Editing a nanobody against a plant autophagy-related protein

The target is an autophagy-related protein from Pentapetalae.

Target sequence: MAKSSFKLEHPLERRQAEASRIREKYPDRIPVIVEKAERSDVPDIDKKKYLVPADLTVGQFVYVVRKRIKLSAEKAIFVFVKNTLPPTAAMMSAIYEENKDEDGFLYMTYSGENTFGLLH

Starting nanobody, numbered sequentially along the chain: EVQLVESGGGLVQAGGSLRLSCAASGFPFSDYIMDWYRQAPGKQRVVVASIYTDDLTVYSNSVKGRFTISRDNAKNTVYLQMNSLKPEDTAVYYCAAQDVHTWIGSVAYWGQGTQVTVSS

The two are predicted to dock like this:
């Protein structure tokens, strides 16, 4: 069973077509799908589809994700790409080029637990 | 009818400042994430600043520290304060309202643009 609910809901051909169309229309942005890690107790995110400026850092985008899930200041959030924590100073464009899916999207998973990335 | 009307553009010497305004009407302004884009001659249109509904701000690296986006929901107006202007900031500047129903970062409404010219 695939881990991504977005991938379960949308066949590959439609995901590829959408990614191609959105990249053509917004070439200065990175198309990112943000989903909650299974069994994490942090709140669900209200929107999962993001067009992120290419020169935004990972750390800046994690801050945006925190604000969207309304996480309290004392609680940690961890954002993973392919089950690994990306460097916070990395540019989102660099993460995208290295980690984009075959459909053309970058998938990111958030959790309140850092152990997700260590188990993979 | 939806309108986004930019003003405050003009000619300024390098090192100078300008303040752009964008008056919005015809939609529930306070519910929208607002962007400033620019398009230099022969270049694609790119986002330079965004302000979220909770006043979170995001900037491109090329303008960070020099430009400040702000909003006044009572006046349905978004502003771009542009300081320490450089000749490479010369562009048509567009106000945009993000589409709240599809991708965060996509555009529902565009303004007509205002020219900013920075002379050396």
């Amino acid at each position: 069973m695939a881990k991504s609910s977005f991938k379960l809901e949308h066949p590959l051909e439609r995901r590829q077509a959408e990614a191609s169309r959105i990249r053509e229309k917004y070439p200065d942005r990175i198309p990112v799908i943000v989903e909650k890690a299974e069994r994490s107790d942090v709140p669900d995110i209200d929107k999962k589809k993001y067009l992120v400026p290419a020169d935004l850092t990972v750390g800046q985008f994690v801050y945006v994700v925190r604000k969207r899930i309304k996480l309290s200041a004392e609680k940690a959030i961890f954002v993973f790409v392919k089950n690994t924590l990306p460097p916070t100073a990395a540019m989102m464009s660099a993460i995208y080029e290295e980690n984009k899916d075959e459909d053309g999207f970058l998938y990111m998973t958030y959790s309140g637990e850092n152990t997700f990335g260590l188990l993979h | 009818e939806v309108q986004l009307v930019e003003s405050g553009g003009g000619l300024v010497q390098a090192g100078g400042s300008l303040r752009l305004s964008c008056a919005a009407s015809g939609f529930p302004f306070s519910d929208y994430i607002m962007d400033w884009y620019r398009q230099a001659p022969g270049k694609q249109r790119v986002v330079v600043a965004s302000i979220y509904t909770d006043d979170l701000t995001v900037y491109s690296n090329s303008v960070k520290g020099r430009f400040t986006i702000s909003r006044d929901n009572a006046k349905n107006t978004v502003y771009l304060q542009m300081n320490s202007l450089k000749p490479e900031d010369t562009a048509v500047y567009y106000c945009a309202a993000q589409d709240v129903h599809t991708w965060i970062g996509s555009v529902a409404y565009w303004g007509q643009g205002t020219q900013v010219t920075v002379s050396s």

Every structure and every change in binding described here is predicted by computation rather than measured.

Step 1 applies p.Tyr52Trp + p.Trp103Thr to the starting design, the first incumbent, and predicted binding is greatly reduced. In the incumbent, CDR2 residue Tyr52 rests on target Val64. Trp103, in CDR3, hydrogen-bonds to target Glu18 and fills a largely hydrophobic pocket formed by target Ile22, Pro31, Ile33, Lys49, Tyr50, Leu51 and Phe105. The variant has no reliable bound structure. Threonine is probably too small for that pocket, although either edit could contribute.

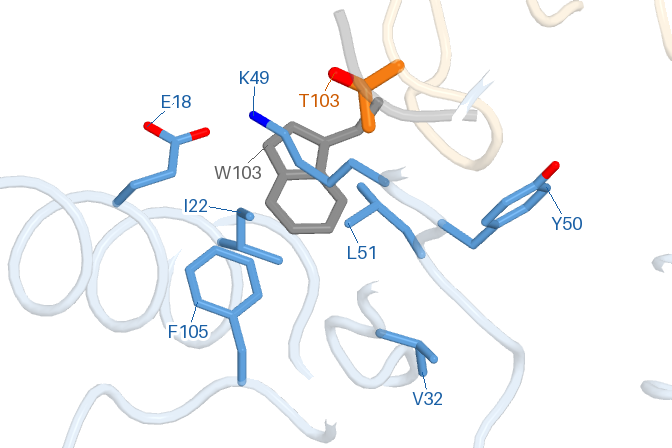
The p.Trp103Thr edit among target residues including Glu18, Ile22, Leu51 and Phe105, with the old side chain gray, the new one orange and the target's residues blue. Each close-up shows one of several predicted models, with close polar atoms joined by dashes; the text goes by what most predictions agree on, which may be fewer bonds.

Step 2, p.Gln98Asn + p.Val100Ser in CDR3, is predicted to bind more weakly than the incumbent. Gln98 only grazes target Arg29, while Val100 hydrogen-bonds through its backbone to target Lys47. Both replacements are smaller and may support the loop less well, but the variant cannot be placed with confidence, and the two effects cannot be separated.

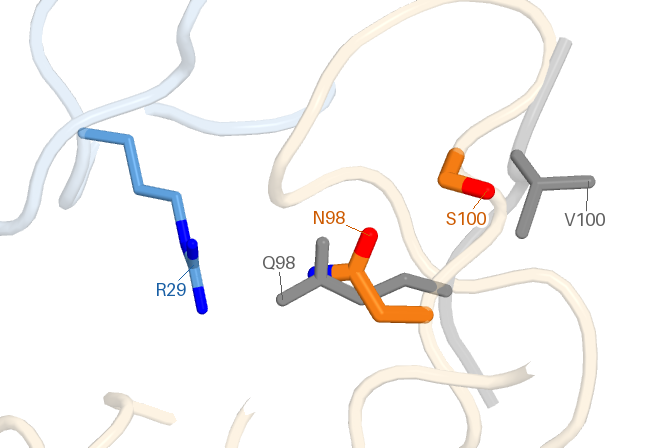
The p.Gln98Asn + p.Val100Ser edits, shown with target Arg29.

Step 3 makes the CDR3 edit p.His101Ser, and predicted binding is essentially unchanged. Neither the histidine ring nor the small serine keeps a steady contact with the target, which fits a neutral result. Elsewhere, framework Gln44 loses its packing against target Pro27. The edit is not carried forward.

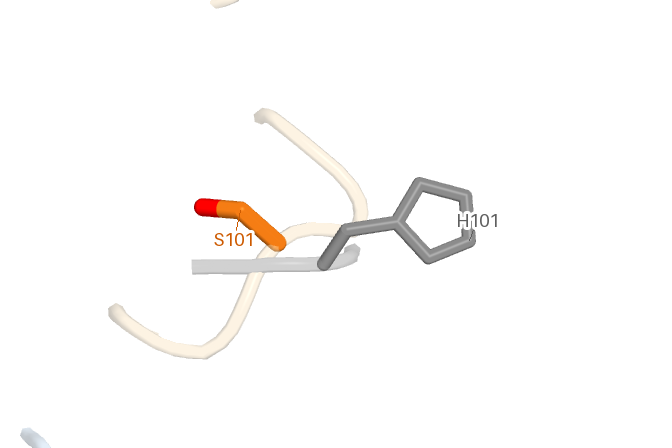
The p.His101Ser edit, with no target residue near enough to be drawn.

In step 4, p.Val107Pro reduces predicted binding. Val107 of CDR3 uses its backbone to hydrogen-bond to target Tyr26, and with proline there, no dependable complex emerges. Proline has no amide hydrogen and restricts backbone angles, so it may remove that bond or bend the loop away from it.

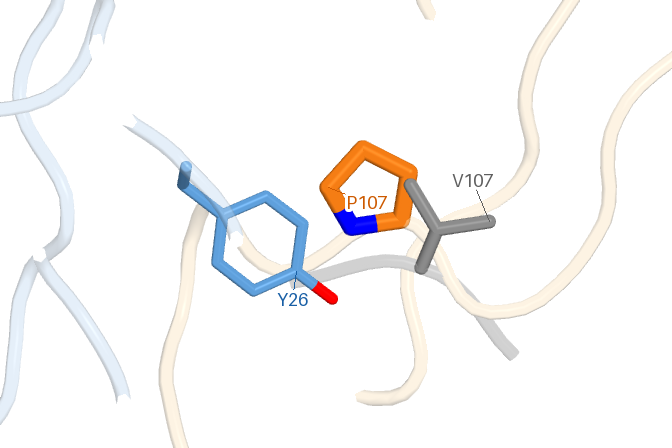
The p.Val107Pro edit beside target Tyr26.

Step 5 introduces p.Ile104Asp, and the variant is predicted to bind far more weakly. Ile104, in CDR3, lies against target Lys47 and Tyr50, while its backbone pairs with that of target Lys49 and Leu51, as neighbouring strands do in a sheet. The aspartate variant has no trustworthy pose. Nearby lysines might seem to invite a negative charge, but a short carboxylate is costly to bury and probably cannot replace the lost packing.

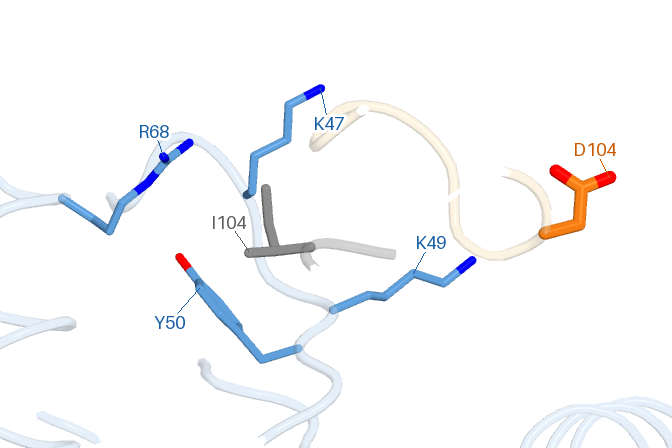
The p.Ile104Asp variant laid onto the incumbent's pose, with target Lys47, Lys49, Tyr50 and Arg68.

Step 6 tries p.Ile104Tyr, which leaves predicted binding about the same. Tyrosine preserves the packing on target Lys47 and Tyr50 and the backbone pairing, and adds a hydrogen bond to target Asp46. Binder Asp54 also gains a salt bridge with target Arg68. These extra polar contacts bring no clear benefit, perhaps because they mostly replace interactions with water. The starting design remains the incumbent.

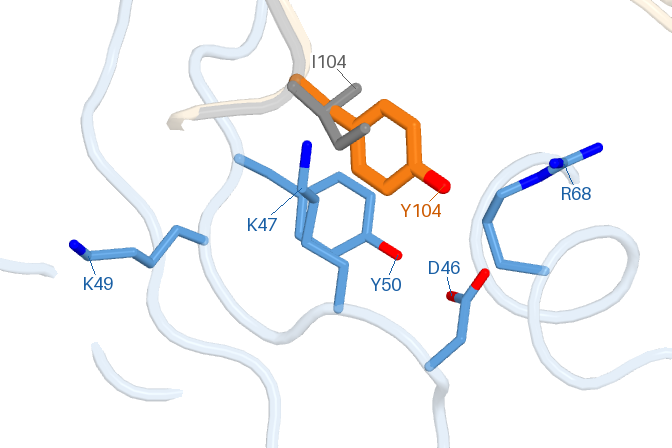
The p.Ile104Tyr edit with target Asp46, Lys47, Lys49, Tyr50 and Arg68.

With p.Trp103Leu + p.Val107Leu in step 7, predicted binding is sharply reduced. The variant's placement is uncertain, so its contacts cannot be read. Leucine is hydrophobic, but it lacks both tryptophan's broad ring and a donor for the hydrogen bond to target Glu18. At binder position 107, leucine could in principle keep the backbone bond to target Tyr26. That makes the pocket edit the likelier cause, though it is not isolated.

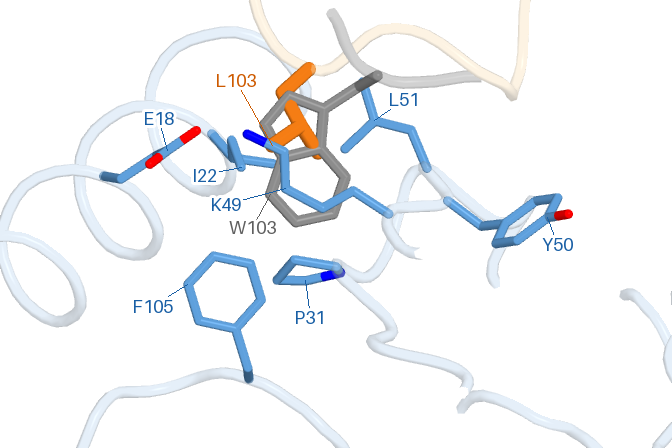
The p.Trp103Leu edit among target residues including Glu18, Ile22, Pro31 and Phe105.

Step 8 brings in p.Val100Thr, and this variant is predicted to bind more tightly. Threonine keeps valine's branched shape while exchanging a methyl group for a hydroxyl, which may suit a position at the rim of the interface. The contacts do not explain the gain: Val100 has a backbone hydrogen bond to target Lys47, whereas Thr100 merely brushes that residue. This variant becomes the incumbent.

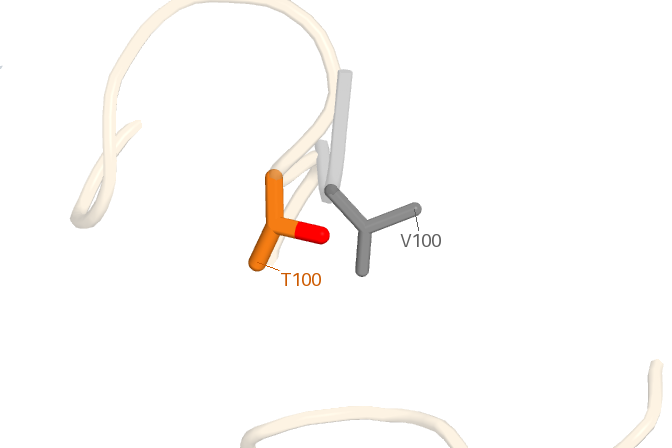
The p.Val100Thr edit, with no target residue within drawing distance.

Step 9 adds p.Ile104Leu to the new incumbent, and predicted binding is greatly reduced. Isoleucine's packing and backbone pairing along the target strand give way to an unresolved binding mode. Leucine has the same size as isoleucine but branches one carbon farther out, so hydrophobicity alone seems insufficient. Since tyrosine is tolerated, branching next to the backbone cannot be the whole requirement either; the exact fit against target Lys47 and Tyr50 may be what matters.

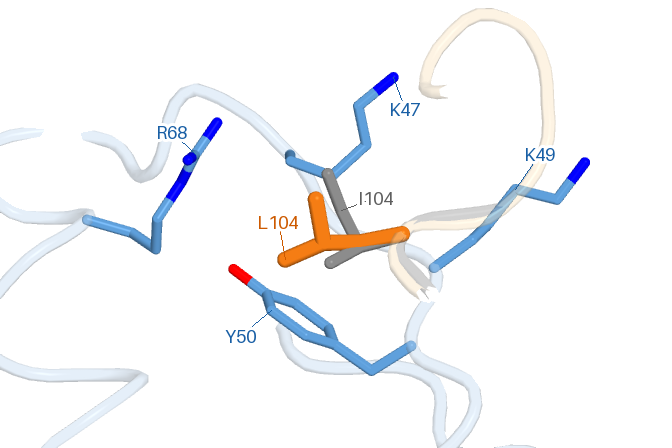
The p.Ile104Leu edit with target Lys47, Lys49, Tyr50 and Arg68.

Step 10 repeats p.His101Ser, now alongside Thr100, and predicted binding is improved. Histidine and serine each make only glancing contact with target Lys47, so the interface offers no clear reason. The same edit is neutral next to Val100, which suggests that these neighbours jointly influence the shape of CDR3. The incumbent now carries Thr100 and Ser101.

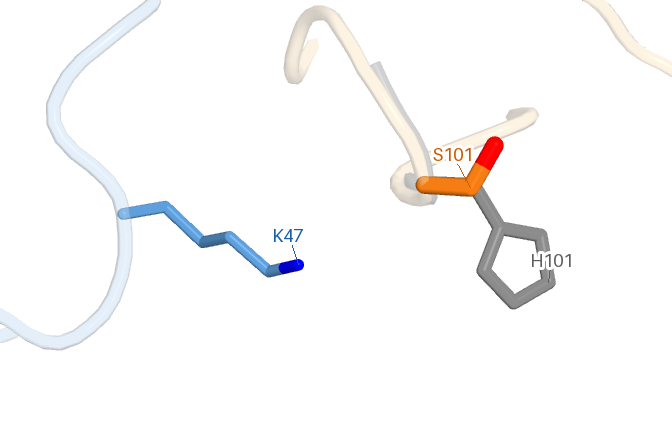
The p.His101Ser edit near target Lys47.

Step 11 combines p.Leu56Trp + p.Val107Pro, and the result is predicted to bind much more weakly. In the incumbent, the binder's Leu56, in CDR2, sits against Tyr63, Val64 and Lys67 on a target helix. No reliable arrangement is found for the variant. Tryptophan may be too bulky there, but Pro107 is already unfavourable alone in step 4, so the loss cannot be assigned to Trp56.

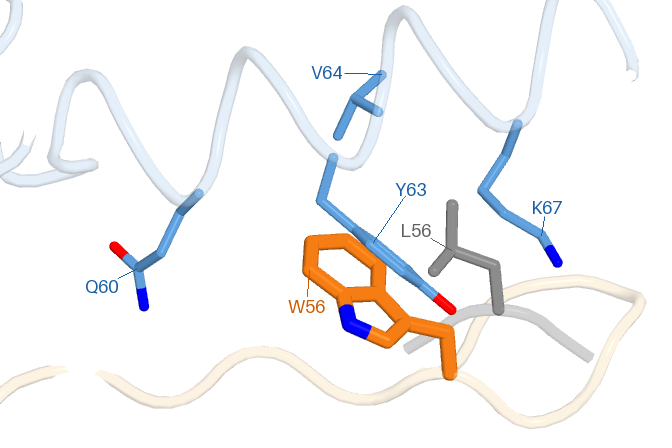
The p.Leu56Trp edit facing target Gln60, Tyr63, Val64 and Lys67.

In step 12, the CDR1 edit p.Ile33Asp strongly reduces predicted binding. The binder's Ile33 scarcely reaches target Arg68, and although aspartate could in principle pair with arginine, the variant has no convincing pose. So slight a contact does not explain so large a loss. Isoleucine may instead help support the nanobody's own loops.

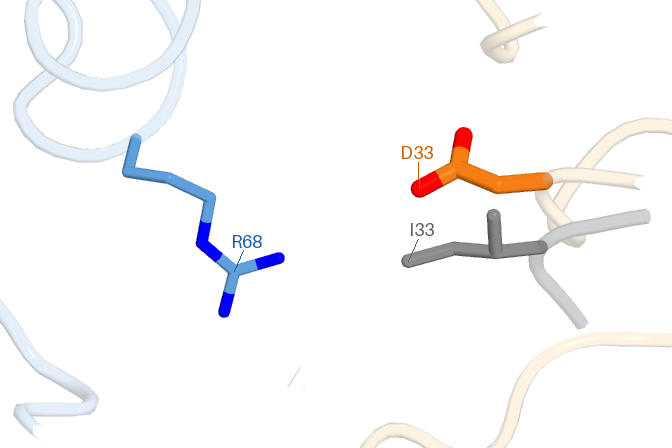
The p.Ile33Asp edit near target Arg68.

Step 13 applies p.Val107Pro alone to the incumbent, and predicted binding is greatly reduced. Once again, a complex with a backbone hydrogen bond to target Tyr26 is replaced by one that cannot be modelled confidently. Proline is unfavourable both with and without Thr100 and Ser101, strengthening the inference that this position needs an ordinary peptide backbone.

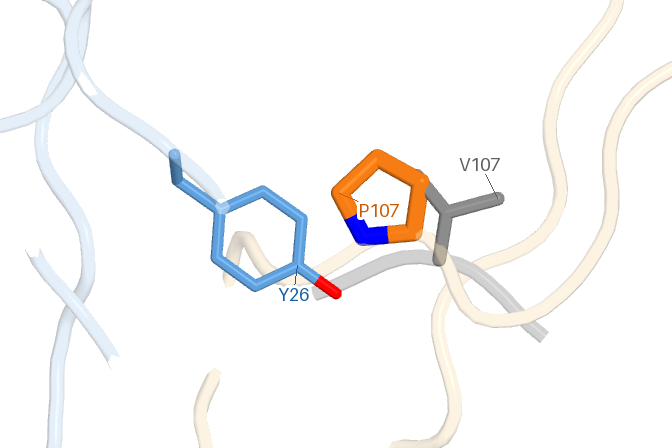
The p.Val107Pro edit and target Tyr26.

Step 14, p.Val58Trp + p.Trp103Tyr, is predicted to bind far more weakly. In CDR2, Val58 touches the target's Leu56, and the larger Trp58 also reaches target Pro53. Tyr103 keeps the hydrogen bond to target Glu18 and much of the pocket packing, but no longer meets target Pro31 or Ile33. The nanobody shifts, separating binder Val47 from target Arg29 and binder Leu56 from target Lys67. An underfilled pocket, displacement by Trp58, or both could be responsible.

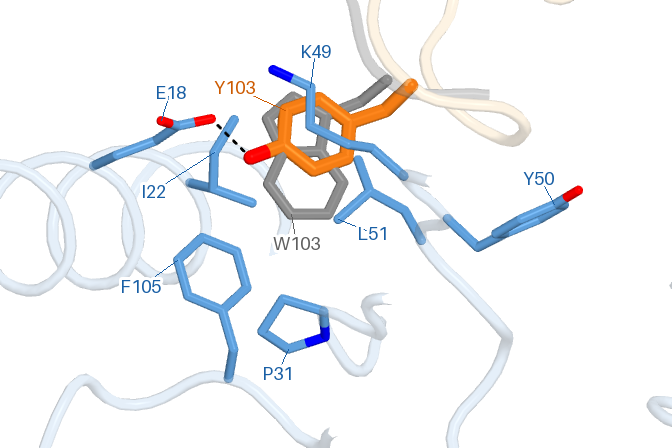
The p.Trp103Tyr edit among target residues including Glu18, Pro31, Leu51 and Phe105.

Step 15 pairs p.Thr102Pro + p.Ser106Ala in CDR3, and predicted binding is steeply reduced. Pro102, like threonine, only skims target Lys49, and Ala106, like serine, leans on target Tyr26, so the contacts leave the loss unexplained. Proline might strain the backbone just before binder Trp103, but this pair alone cannot show which edit is responsible.

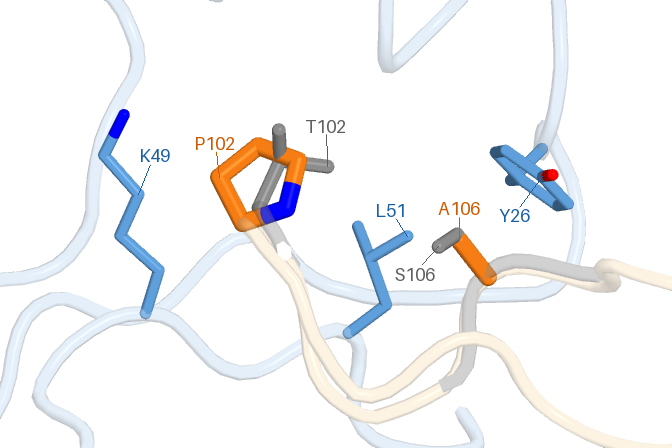
The p.Thr102Pro + p.Ser106Ala edits with target Tyr26, Lys49 and Leu51.

After p.Ser106Val in step 16, the nanobody is predicted to bind much more weakly. The incumbent's small Ser106 fits against the ring of target Tyr26, whereas the valine variant finds no well-defined placement. A branched side chain probably needs more room than this spot near target Ile22 and Leu51 allows.

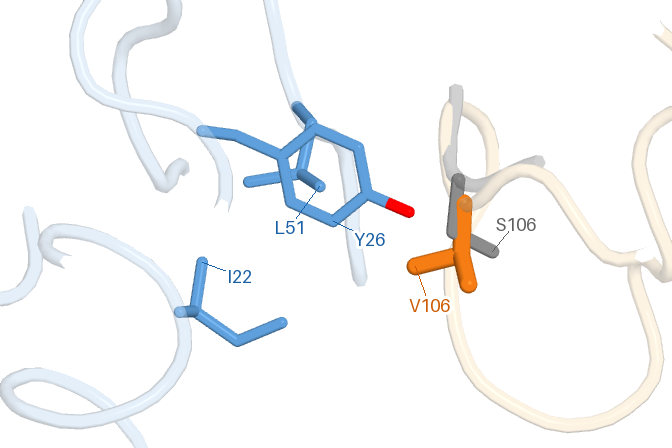
The p.Ser106Val edit with target Ile22, Tyr26 and Leu51.

Step 17 makes p.Tyr52Phe + p.Ser106Ala, and predicted binding is greatly improved. Each edit removes a hydroxyl. Where Tyr52 rests on target Val64, Phe52 only lightly contacts target Val64 and Arg68, and Ala106 keeps serine's packing against target Tyr26. The contacts do not account for the gain, though shedding polar groups may make these surfaces cheaper to bury. Neither edit can take the credit alone, but the result points to Pro102 as the likelier problem in step 15. Both edits are kept.

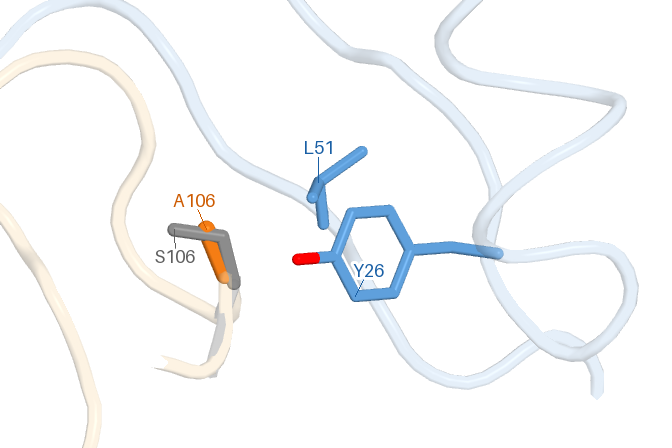
The p.Ser106Ala edit beside target Tyr26 and Leu51.

The best design of the series carries p.Tyr52Phe + p.Val100Thr + p.His101Ser + p.Ser106Ala. It is predicted to bind far more tightly than the starting nanobody, and its interface is modelled with confidence.

Final sequence: EVQLVESGGGLVQAGGSLRLSCAASGFPFSDYIMDWYRQAPGKQRVVVASIFTDDLTVYSNSVKGRFTISRDNAKNTVYLQMNSLKPEDTAVYYCAAQDTSTWIGAVAYWGQGTQVTVSS

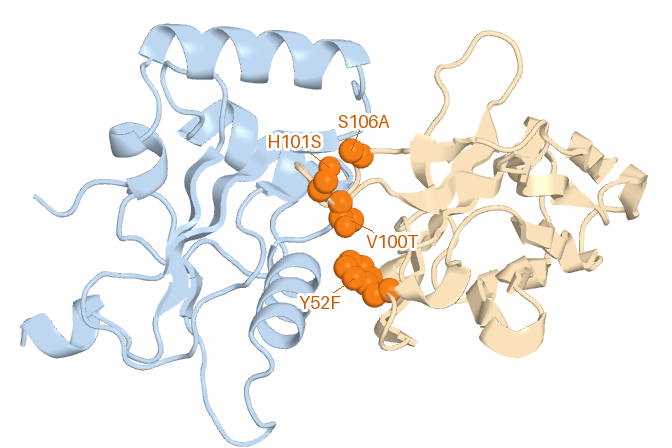
The whole final complex, with the target pale blue, the binder pale orange and the side chains that differ from the start as orange spheres.

Against this target, the predictions favor a binder anchored by CDR3. Trp103 supplies a large ring for the hydrophobic pocket and a hydrogen bond to target Glu18. Position 104 pairs its backbone with target Lys49 and Leu51, and accepts isoleucine or tyrosine against target Lys47 and Tyr50. Target Tyr26 is best met by a small residue at binder position 106 and by Val107, which both hydrogen-bonds to it and packs against it in the final model. At the rim, the predictions favor Ser101 together with Thr100, whose backbone bonds to target Lys47 in that model. Phe52 is favored in combination with Ala106.

The rest of the modelled interface spreads around this anchor. The binder's hydrophobic Leu56 covers the target helix at Tyr63, Val64 and Lys67, and its Val58 meets target Leu56. Target Arg29 takes a salt bridge from binder Asp35 and a hydrogen bond from binder Tyr37. Framework Gln44, Val46 and Val47 lie along target Pro27 to Arg29, and framework Asn61 hydrogen-bonds to target Asp55.

The predictions disfavor aspartate at binder positions 33 and 104, leucine at 104, valine at 106 and proline at 107. Smaller residues at 103, proline at 102, tryptophan at 52, 56 or 58, and Asn98 with Ser100 are also suspect, though they appear only in paired edits. Overall, they favor keeping the pocket tryptophan and the backbone hydrogen bonds intact while making modest changes in size and polarity around them.